# Residue replacements in an antibody Fv against the AKT-2 PH domain

The binder, an antibody Fv, covered a helix and the neighbouring N-terminal strand on the PH domain of the *Caenorhabditis elegans* serine/threonine-protein kinase AKT-2. All structures and binding outcomes described here were computed predictions, not measurements.

Target sequence: DIVIESWLHKKGEHIRNWRPRYFILFRDGTLLGFRSKPKEDQPLPEPLNNFMIRDAATVCLDKPRPNMFIVRCLQWTTVIERTFYADSADFRQMWIEAIQAVSS

Starting design: VH: EVQLQQSGAELVRPGASVKLSCTTSGFISTILIKHWVKQRPEQGLEWIGRLLPFNGSAKYDPKFQGKATITVDTSSNTAYLHLSSLTSEDTAVYYCDGVGNNPKNLYWGPGTSVTVSS VL: DIVMTQSPSSLTVTTGEKVTMTCKSSQSYDKLQEYANFVTWYQQKPGQSPKLLIYWAFFKGSGVPDRFTGSGSGTDFTLSISGVQAEDLAVYYCQNKNPSQDTFGAGTKLELK

Co-folded model of the target and the binder:
């Protein structure tokens, strides 16, 4: 059960550059990122990103890039942050709502 | 508890304008995105538009461009719907709904009745 | 422009029955780079504001009884009530909350025999 899928730019964790990724969010909170859009009639390829969205909070930013958002998940005693930007403010809002829907 | 409060009923003449308000009250940690919805007597719901408070981006259904203008005062958590050049087709109840970052709690106002009478 | 087609336009049932109603999006999407299941269902009783039932096609709003369930994907979505109660008499609307093309369906009226 797919909730939302689209291209996003994800901030790299080591080099901290922006990488385009095709993200798919599933109803169970699994968030997978791919180099390209997976073909509909084939098994999903190995994802580049595999996150579990649970107990998430989101923050909107427009600096240093427009349409940024941060997803903060509490895992045990550590807050894990992942940073994205979308192609538009509308898509940012859709992603934030979807992330909040699955993490509830 | 969070509630949306809408301004009172309006009785107006054709050609006039009206400005309706929708204010969030109660405890909330985020500013709601307010959408406006029209419902003519005994008819369905029509989406008018909304304004994203974070960056001021507005969108309207094409049927309401030129008729409706939506503004927001984020400091008071109040949205406004301005309707211009009123005709009998504008007689309706106008609802606001509020959407935050968590859509589980989507809030509807009680509606504002606008009657355009010749 | 997206059209949300609800069917049936009305239903007449007895309490305890299972009810299903559908909402079909006319958008085959432009095959854009994205897809989202942001169909939202509302209940509106006579003289009242609409009330959220289902958001993002699947998830129950706050305080929504367990007998209400949403399902579907792509362009075809369903609202089900598993044991209709007298207080469920209302008009039910679906909405495509796509920020590019937000629109409501015409509604399905639920009545008792």
């Amino acid at each position: 059960d797919i909730v939302i899928e689209s291209w996003l730019h994800k901030k790299g964790e080591h080099i901290r550059n922006w990488r385009p990724r095709y993200f798919i969010l599933f109803r169970d909170g699994t968030l997978l990122g791919f180099r390209s859009k997976p073909k509909e009639d084939q098994p999903l390829p190995e994802p580049l990103n595999n996150f579990m969205i649970r107990d998430a909070a989101t923050v909107c930013l427009d600096k240093p890039r427009p349409n940024m958002f941060i997803v903060r998940c509490l895992q045990w005693t550590t807050v894990i942050e992942r940073t994205f930007y979308a192609d538009s403010a509308d898509f940012r809002q859709m992603w934030i709502e979807a992330i909040q829907a699955v993490s509830s | 508890e969070v509630q949306l409060q809408q301004s009172g009923a309006e009785l107006v003449r054709p050609g006039a304008s009206v400005k309706l308000s929708c204010t969030t009250s109660g405890f909330i940690s985020t500013i709601l995105i307010k959408h406006w919805v029209k419902q003519r007597p005994e008819q369905g719901l029509e989406w008018i538009g909304r304004l994203l408070p974070f960056n001021g981006s507005a969108k309207y259904d094409p049927k309401f461009q030129g008729k409706a203008t939506i503004t927001v005062d984020t400091s008071s958590n109040t949205a406004y719907l301005h309707l211009s050049s009123l005709t009998s087709e504008d007689t309706a109840v106008y609802y606001c709904d509020g959407v935050g970052n968590n859509p589980k709690n989507l809030y509807w106002g009680p509606g504002t009745s606008v009657t355009v009478s010749s | 422009d997206i059209v949300m087609t609800q069917s049936p336009s009305s239903l007449t049932v007895t309490t305890g029955e299972k009810v299903t109603m559908t909402c079909k999006s006319s958008q085959s999407y432009d095959k854009l780079q994205e897809y989202a299941n942001f169909v939202t269902w509302y209940q509106q009783k006579p003289g009242q504001s609409p009330k959220l039932l289902i958001y993002w096609a699947f998830f129950k709003g706050s305080g929504v009884p367990d007998r209400f369930t949403g399902s579907g994907s792509g362009t075809d979505f369903t609202l089900s009530i598993s044991g209709v109660q007298a207080e469920d008499l209302a008009v039910y609307y679906c909405q495509n909350k796509n920020p590019s093309q937000d629109t409501f369906g015409a509604g399905t009226k639920l009545e008792l025999k």

Binder residues carry H: (heavy chain) or L: (light chain), target residues have no prefix, and numbering is sequential along each chain. Each round began from the incumbent, the best design so far.

## Round 1

Replacement of L:Phe58 to Trp in CDR-L2 raised predicted affinity and gave a new incumbent. Phenylalanine had rested against Arg27, and the larger indole also reached Asp1. This wider coverage probably outweighed packing lost elsewhere, at Val3, Ile96 and Gln100.

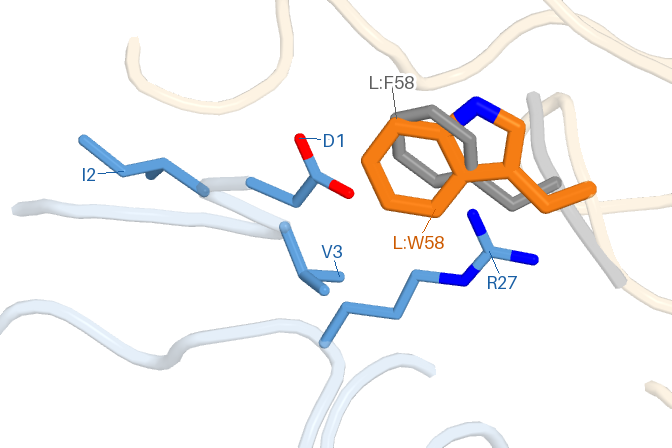
L:Phe58 (gray) to Trp (orange), with target residues Asp1, Ile2, Val3 and Arg27 in blue. Only one of the repeated predictions is pictured each time, with dashes for its possible hydrogen bonds; only those that persist from model to model count as bonds in the text.

## Round 2

Together, H:Leu32 to Lys (CDR-H1) and H:Arg50 to Asn (CDR-H2) made a far poorer predicted binder. Leucine had contacted Gln93, and arginine had formed a salt bridge with Asp90, which neutral asparagine cannot do. The variant could not be placed reliably on the target.

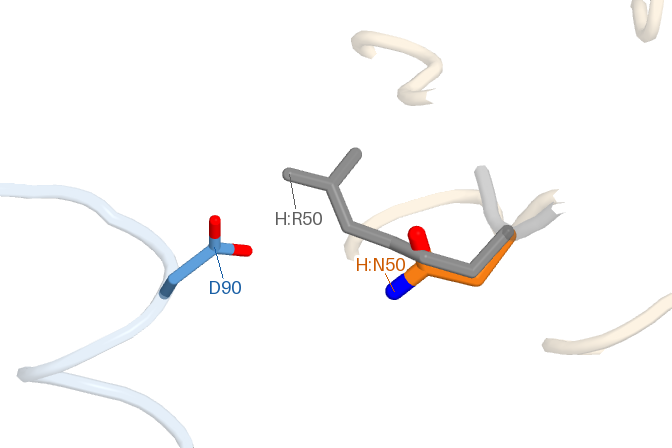
H:Arg50 to Asn, with Asp90.

## Round 3

With L:Tyr35 to His (CDR-L1) and L:Trp58 to Leu, predicted affinity fell sharply. Tyrosine had covered Phe91 and Met94, and tryptophan Asp1 and Arg27. Both replacements offered less packing surface, but no dependable pose emerged to show the consequences.

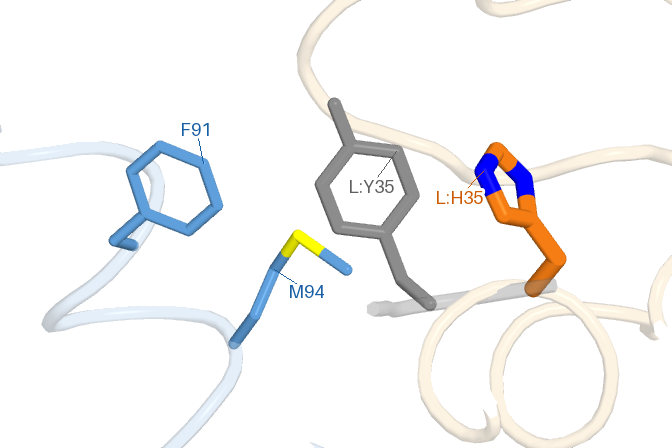
L:Tyr35 to His, overlaid on the earlier pose, with Phe91 and Met94.

## Round 4

Pairing H:Leu32 to Lys with H:Asn101 to His (CDR-H3) lowered predicted affinity. Lysine lost leucine's contact with Gln93, and histidine grazed only Gln100, where asparagine had also brushed Ile96. Packing at Ala89 and Glu97 disappeared too. Neither replacement could be blamed individually.

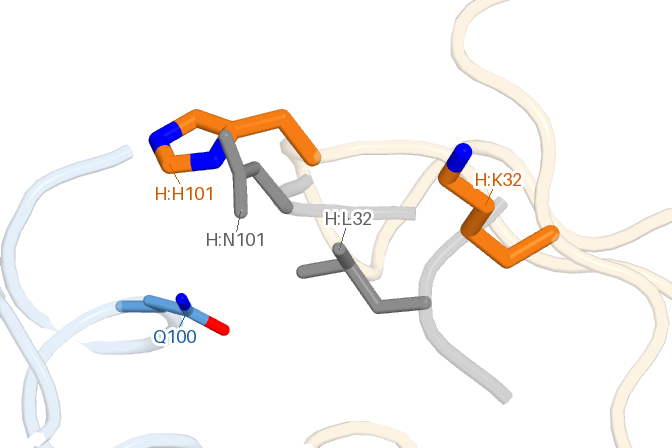
H:Asn101 to His and H:Leu32 to Lys, with Gln100.

## Round 5

H:Leu52 to Tyr (CDR-H2) with L:Tyr35 to Arg produced a far better predicted binder, and both were carried forward. H:Tyr52 kept leucine's contact with Ala89 and added packing and a hydrogen bond to Asp90. L:Arg35 left Phe91 and Met94 for salt bridges with Glu5 and Glu40 and a backbone hydrogen bond with Glu5.

Each replacement brought a donor or positive charge to acidic residues, a plausible source of the gain, although their shares were not separated.

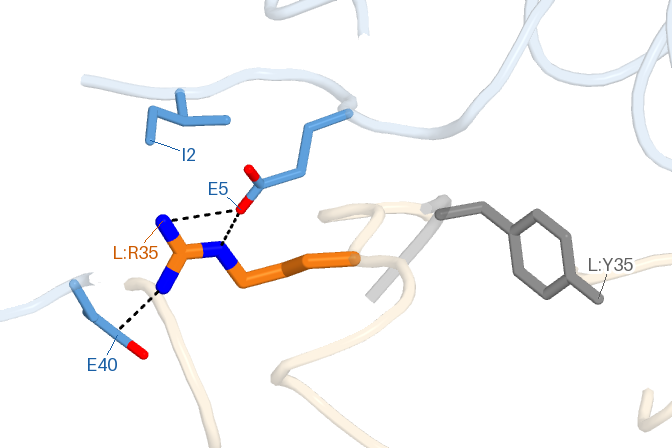
L:Tyr35 to Arg, with Ile2, Glu5 and Glu40.

## Round 6

After L:Pro99 to Leu in CDR-L3, predicted affinity dropped steeply. Packing shifted from Asp90 and Met94 to Phe91 and Met94, and L:Phe38 lost contact with Glu97. Proline's rigid ring may have maintained a loop shape that leucine could not.

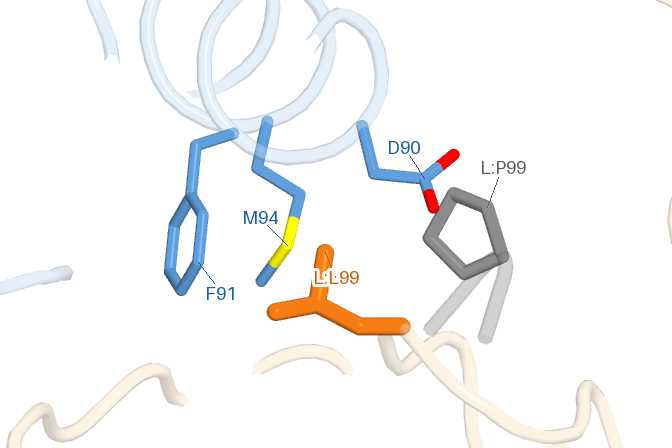
L:Pro99 to Leu, with Asp90, Phe91 and Met94.

## Round 7

H:Arg50 to Ser with H:Tyr52 to Lys gave a much poorer predicted binder. Neither new residue held a lasting contact, so the salt bridge and hydrogen bond to Asp90 vanished, along with packing against Ala89. Lysine's charge was apparently no substitute at this location.

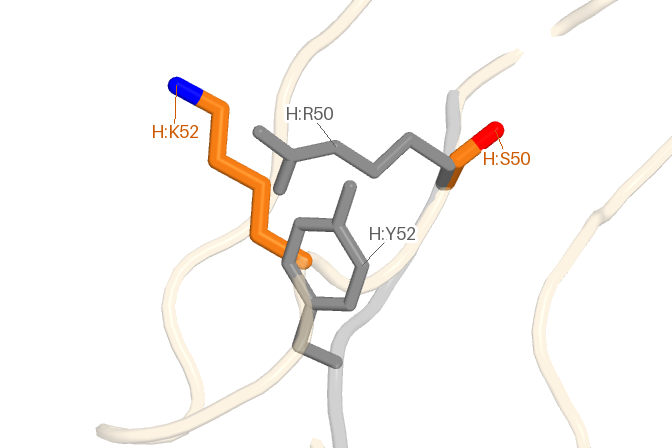
H:Tyr52 to Lys and H:Arg50 to Ser, with no target residue near enough to draw.

## Round 8

H:Ile33 to Thr in CDR-H1 reduced predicted affinity. Packing against Gln93 became a hydrogen bond, and L:Phe38 lost Glu97. A hydroxyl must shed water to bond at an interface, so the exchange may not have repaid the lost nonpolar contact.

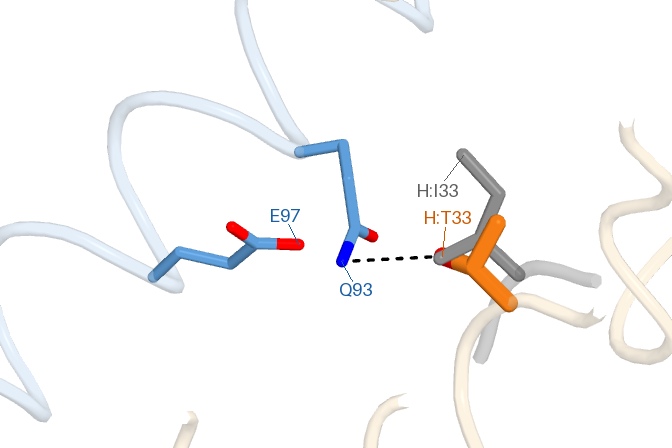
H:Ile33 to Thr, with Gln93 and Glu97.

## Round 9

Combining H:Tyr52 to Ser with H:Asn101 to His greatly lowered predicted affinity, and the pose was uncertain. Asparagine had only skimmed Gln100, whereas tyrosine had engaged Ala89 and Asp90. Serine was probably too short to do likewise, although histidine may also have contributed.

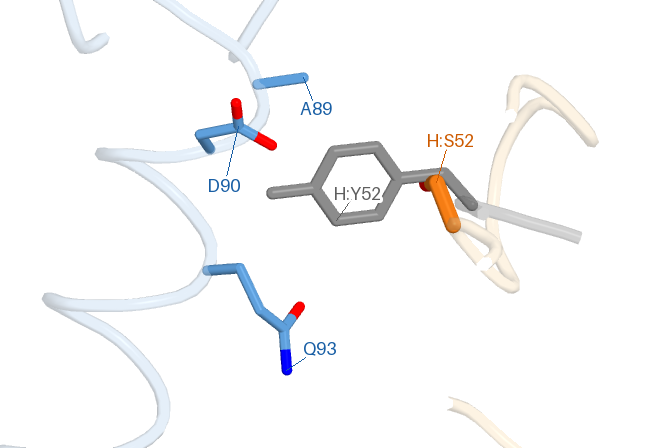
H:Tyr52 to Ser, with Ala89, Asp90 and Gln93.

## Round 10

H:Phe54 to Tyr in CDR-H2 yielded a far poorer predicted binder. Phenylalanine had lightly touched Asp62 and Arg92, and tyrosine just reached Ala89 and Arg92. These marginal contacts did not explain why one hydroxyl cost so much.

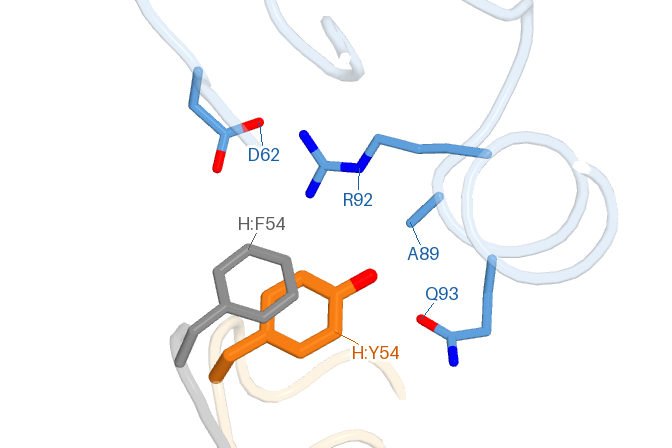
H:Phe54 to Tyr, with Asp62, Ala89, Arg92 and Gln93.

## Round 11

With H:Arg50 to Lys and L:Arg35 to Ile, predicted affinity fell markedly. Lysine preserved the Asp90 salt bridge, but uncharged isoleucine lost those to Glu5 and Glu40 and only grazed the strand. Backbone hydrogen bonds to Glu5 and Val3 also went. This suggested a loosened CDR-L1, without excluding a cost from lysine.

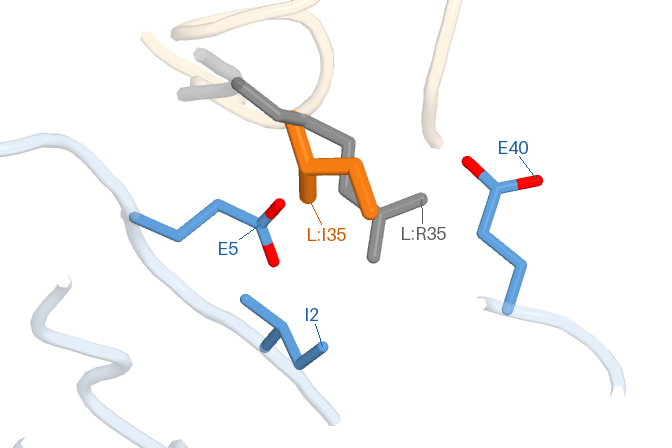
L:Arg35 to Ile, with Ile2, Glu5 and Glu40.

## Round 12

L:Glu34 to Ser in CDR-L1 made a better predicted binder, which became the incumbent. Serine retained the contacts with Ser6 and Phe91, while L:Tyr29 gained packing and a hydrogen bond with Glu40, and L:Phe59 reached Val102. Removing a negative charge near Glu5 and Glu40 may have relieved repulsion.

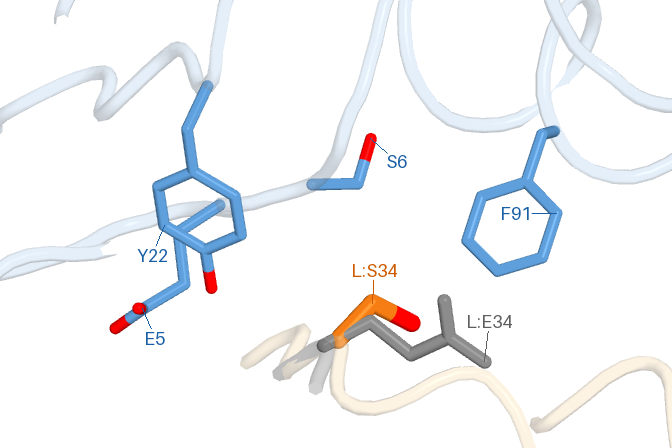
L:Glu34 to Ser, with Glu5, Ser6, Tyr22 and Phe91.

## Round 13

H:Arg50 to Ser alone caused a large fall in predicted affinity. The Asp90 salt bridge disappeared with no stable contact in its place, and H:Tyr52 lost its hydrogen bond to the same aspartate. Arginine thus appeared both to pair with the charge and to help position its neighbour.

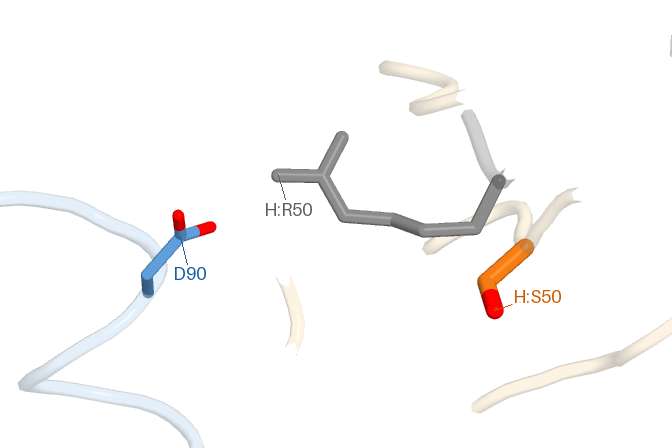
H:Arg50 to Ser, with Asp90.

## Round 14

L:Ala36 to Val in CDR-L1 resulted in a much poorer predicted binder. Alanine had sat against Ile4, whereas valine made no consistent contact. Both flanking residues had bonded to the target's backbone, so a branched side chain may have disturbed a closely fitted segment.

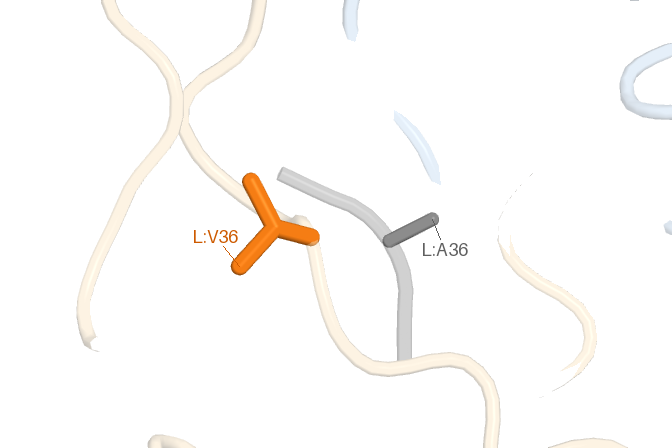
L:Ala36 to Val, with no target residue near enough to draw.

## Round 15

When H:Ile33 to Thr was repeated on the newer incumbent, predicted affinity fell again. A hydrogen bond once more replaced packing at Gln93, and L:Tyr29 and L:Gln33 lost their bonds to Glu40 and Tyr22, respectively. The repeat supported a nonpolar preference here.

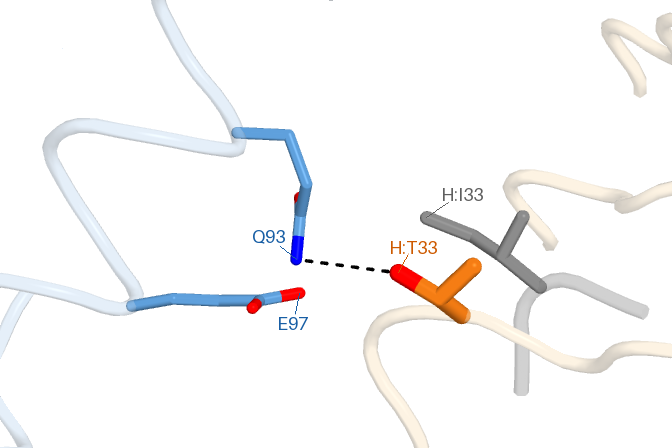
H:Ile33 to Thr, with Gln93 and Glu97.

## Round 16

The framework replacement L:Tyr55 to His lowered predicted affinity severely. Both rings contacted Ala101, but L:Tyr29 lost Glu40 while the heavy chain gained contacts with Cys60, Asp62 and Ser104. The smaller, more polar ring may have let the Fv shift.

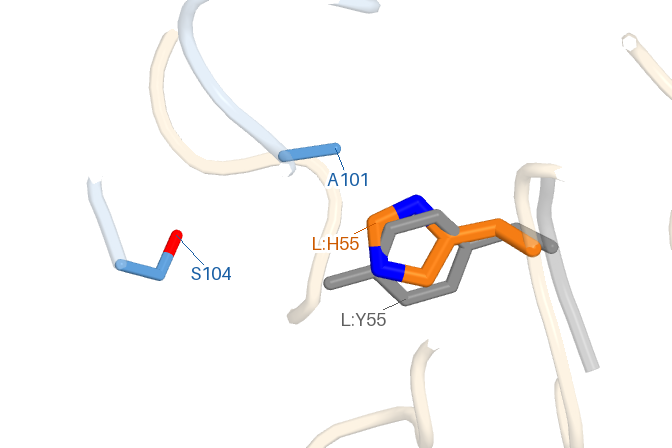
L:Tyr55 to His, with Ala101 and Ser104.

## Round 17

L:Ala36 to Val plus L:Pro99 to Leu gave a far poorer predicted binder, as each had separately. Valine kept Ile4 and added Met94, while leucine kept Asp90 and traded Met94 for Phe91. Contacts with Glu97 and Glu40 were lost elsewhere, suggesting that the added bulk compromised the wider fit.

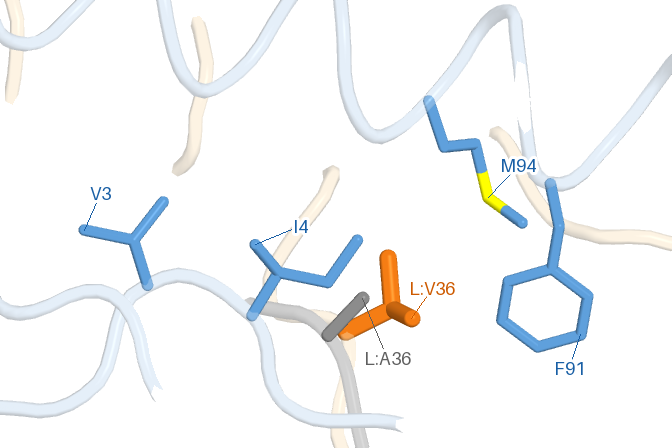
L:Ala36 to Val, with Val3, Ile4, Phe91 and Met94.

## Final design and target preferences

The round 12 design was the best overall and a far better predicted binder than the start, with a confidently modelled interface. It carried L:Phe58 to Trp, H:Leu52 to Tyr, L:Tyr35 to Arg and L:Glu34 to Ser.

Final design: VH: EVQLQQSGAELVRPGASVKLSCTTSGFISTILIKHWVKQRPEQGLEWIGRLYPFNGSAKYDPKFQGKATITVDTSSNTAYLHLSSLTSEDTAVYYCDGVGNNPKNLYWGPGTSVTVSS VL: DIVMTQSPSSLTVTTGEKVTMTCKSSQSYDKLQSRANFVTWYQQKPGQSPKLLIYWAWFKGSGVPDRFTGSGSGTDFTLSISGVQAEDLAVYYCQNKNPSQDTFGAGTKLELK

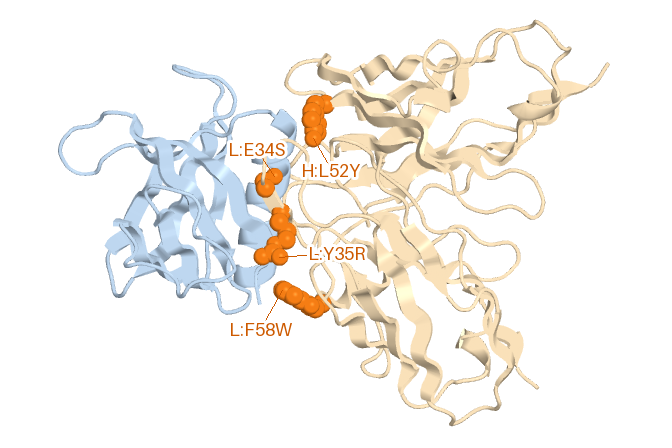
The final complex, with the target pale blue, the binder pale orange and side chains differing from the start as orange spheres.

The predictions favored positive charges and hydrogen-bond donors facing the target's acidic residues: H:Arg50, H:Tyr52 and H:Lys59 around Asp90, and L:Arg35 at Glu5, beside a small, neutral L:Ser34. Along the strand, they favored backbone pairing through L:Arg35 and L:Asn37, with compact L:Ala36 between them.

Elsewhere, the preferred side chains were aromatic or nonpolar: L:Trp58 over the N-terminus and Arg27, L:Tyr55 at Ala101, H:Ile33 at Gln93 and L:Pro99 at Asp90 and Met94. L:Trp56 spanned strand and helix but was never varied. The predictions argued against removing Asp90's partners, enlarging L:Ala36 or L:Pro99, and making H:Ile33, H:Phe54 or L:Tyr55 more polar.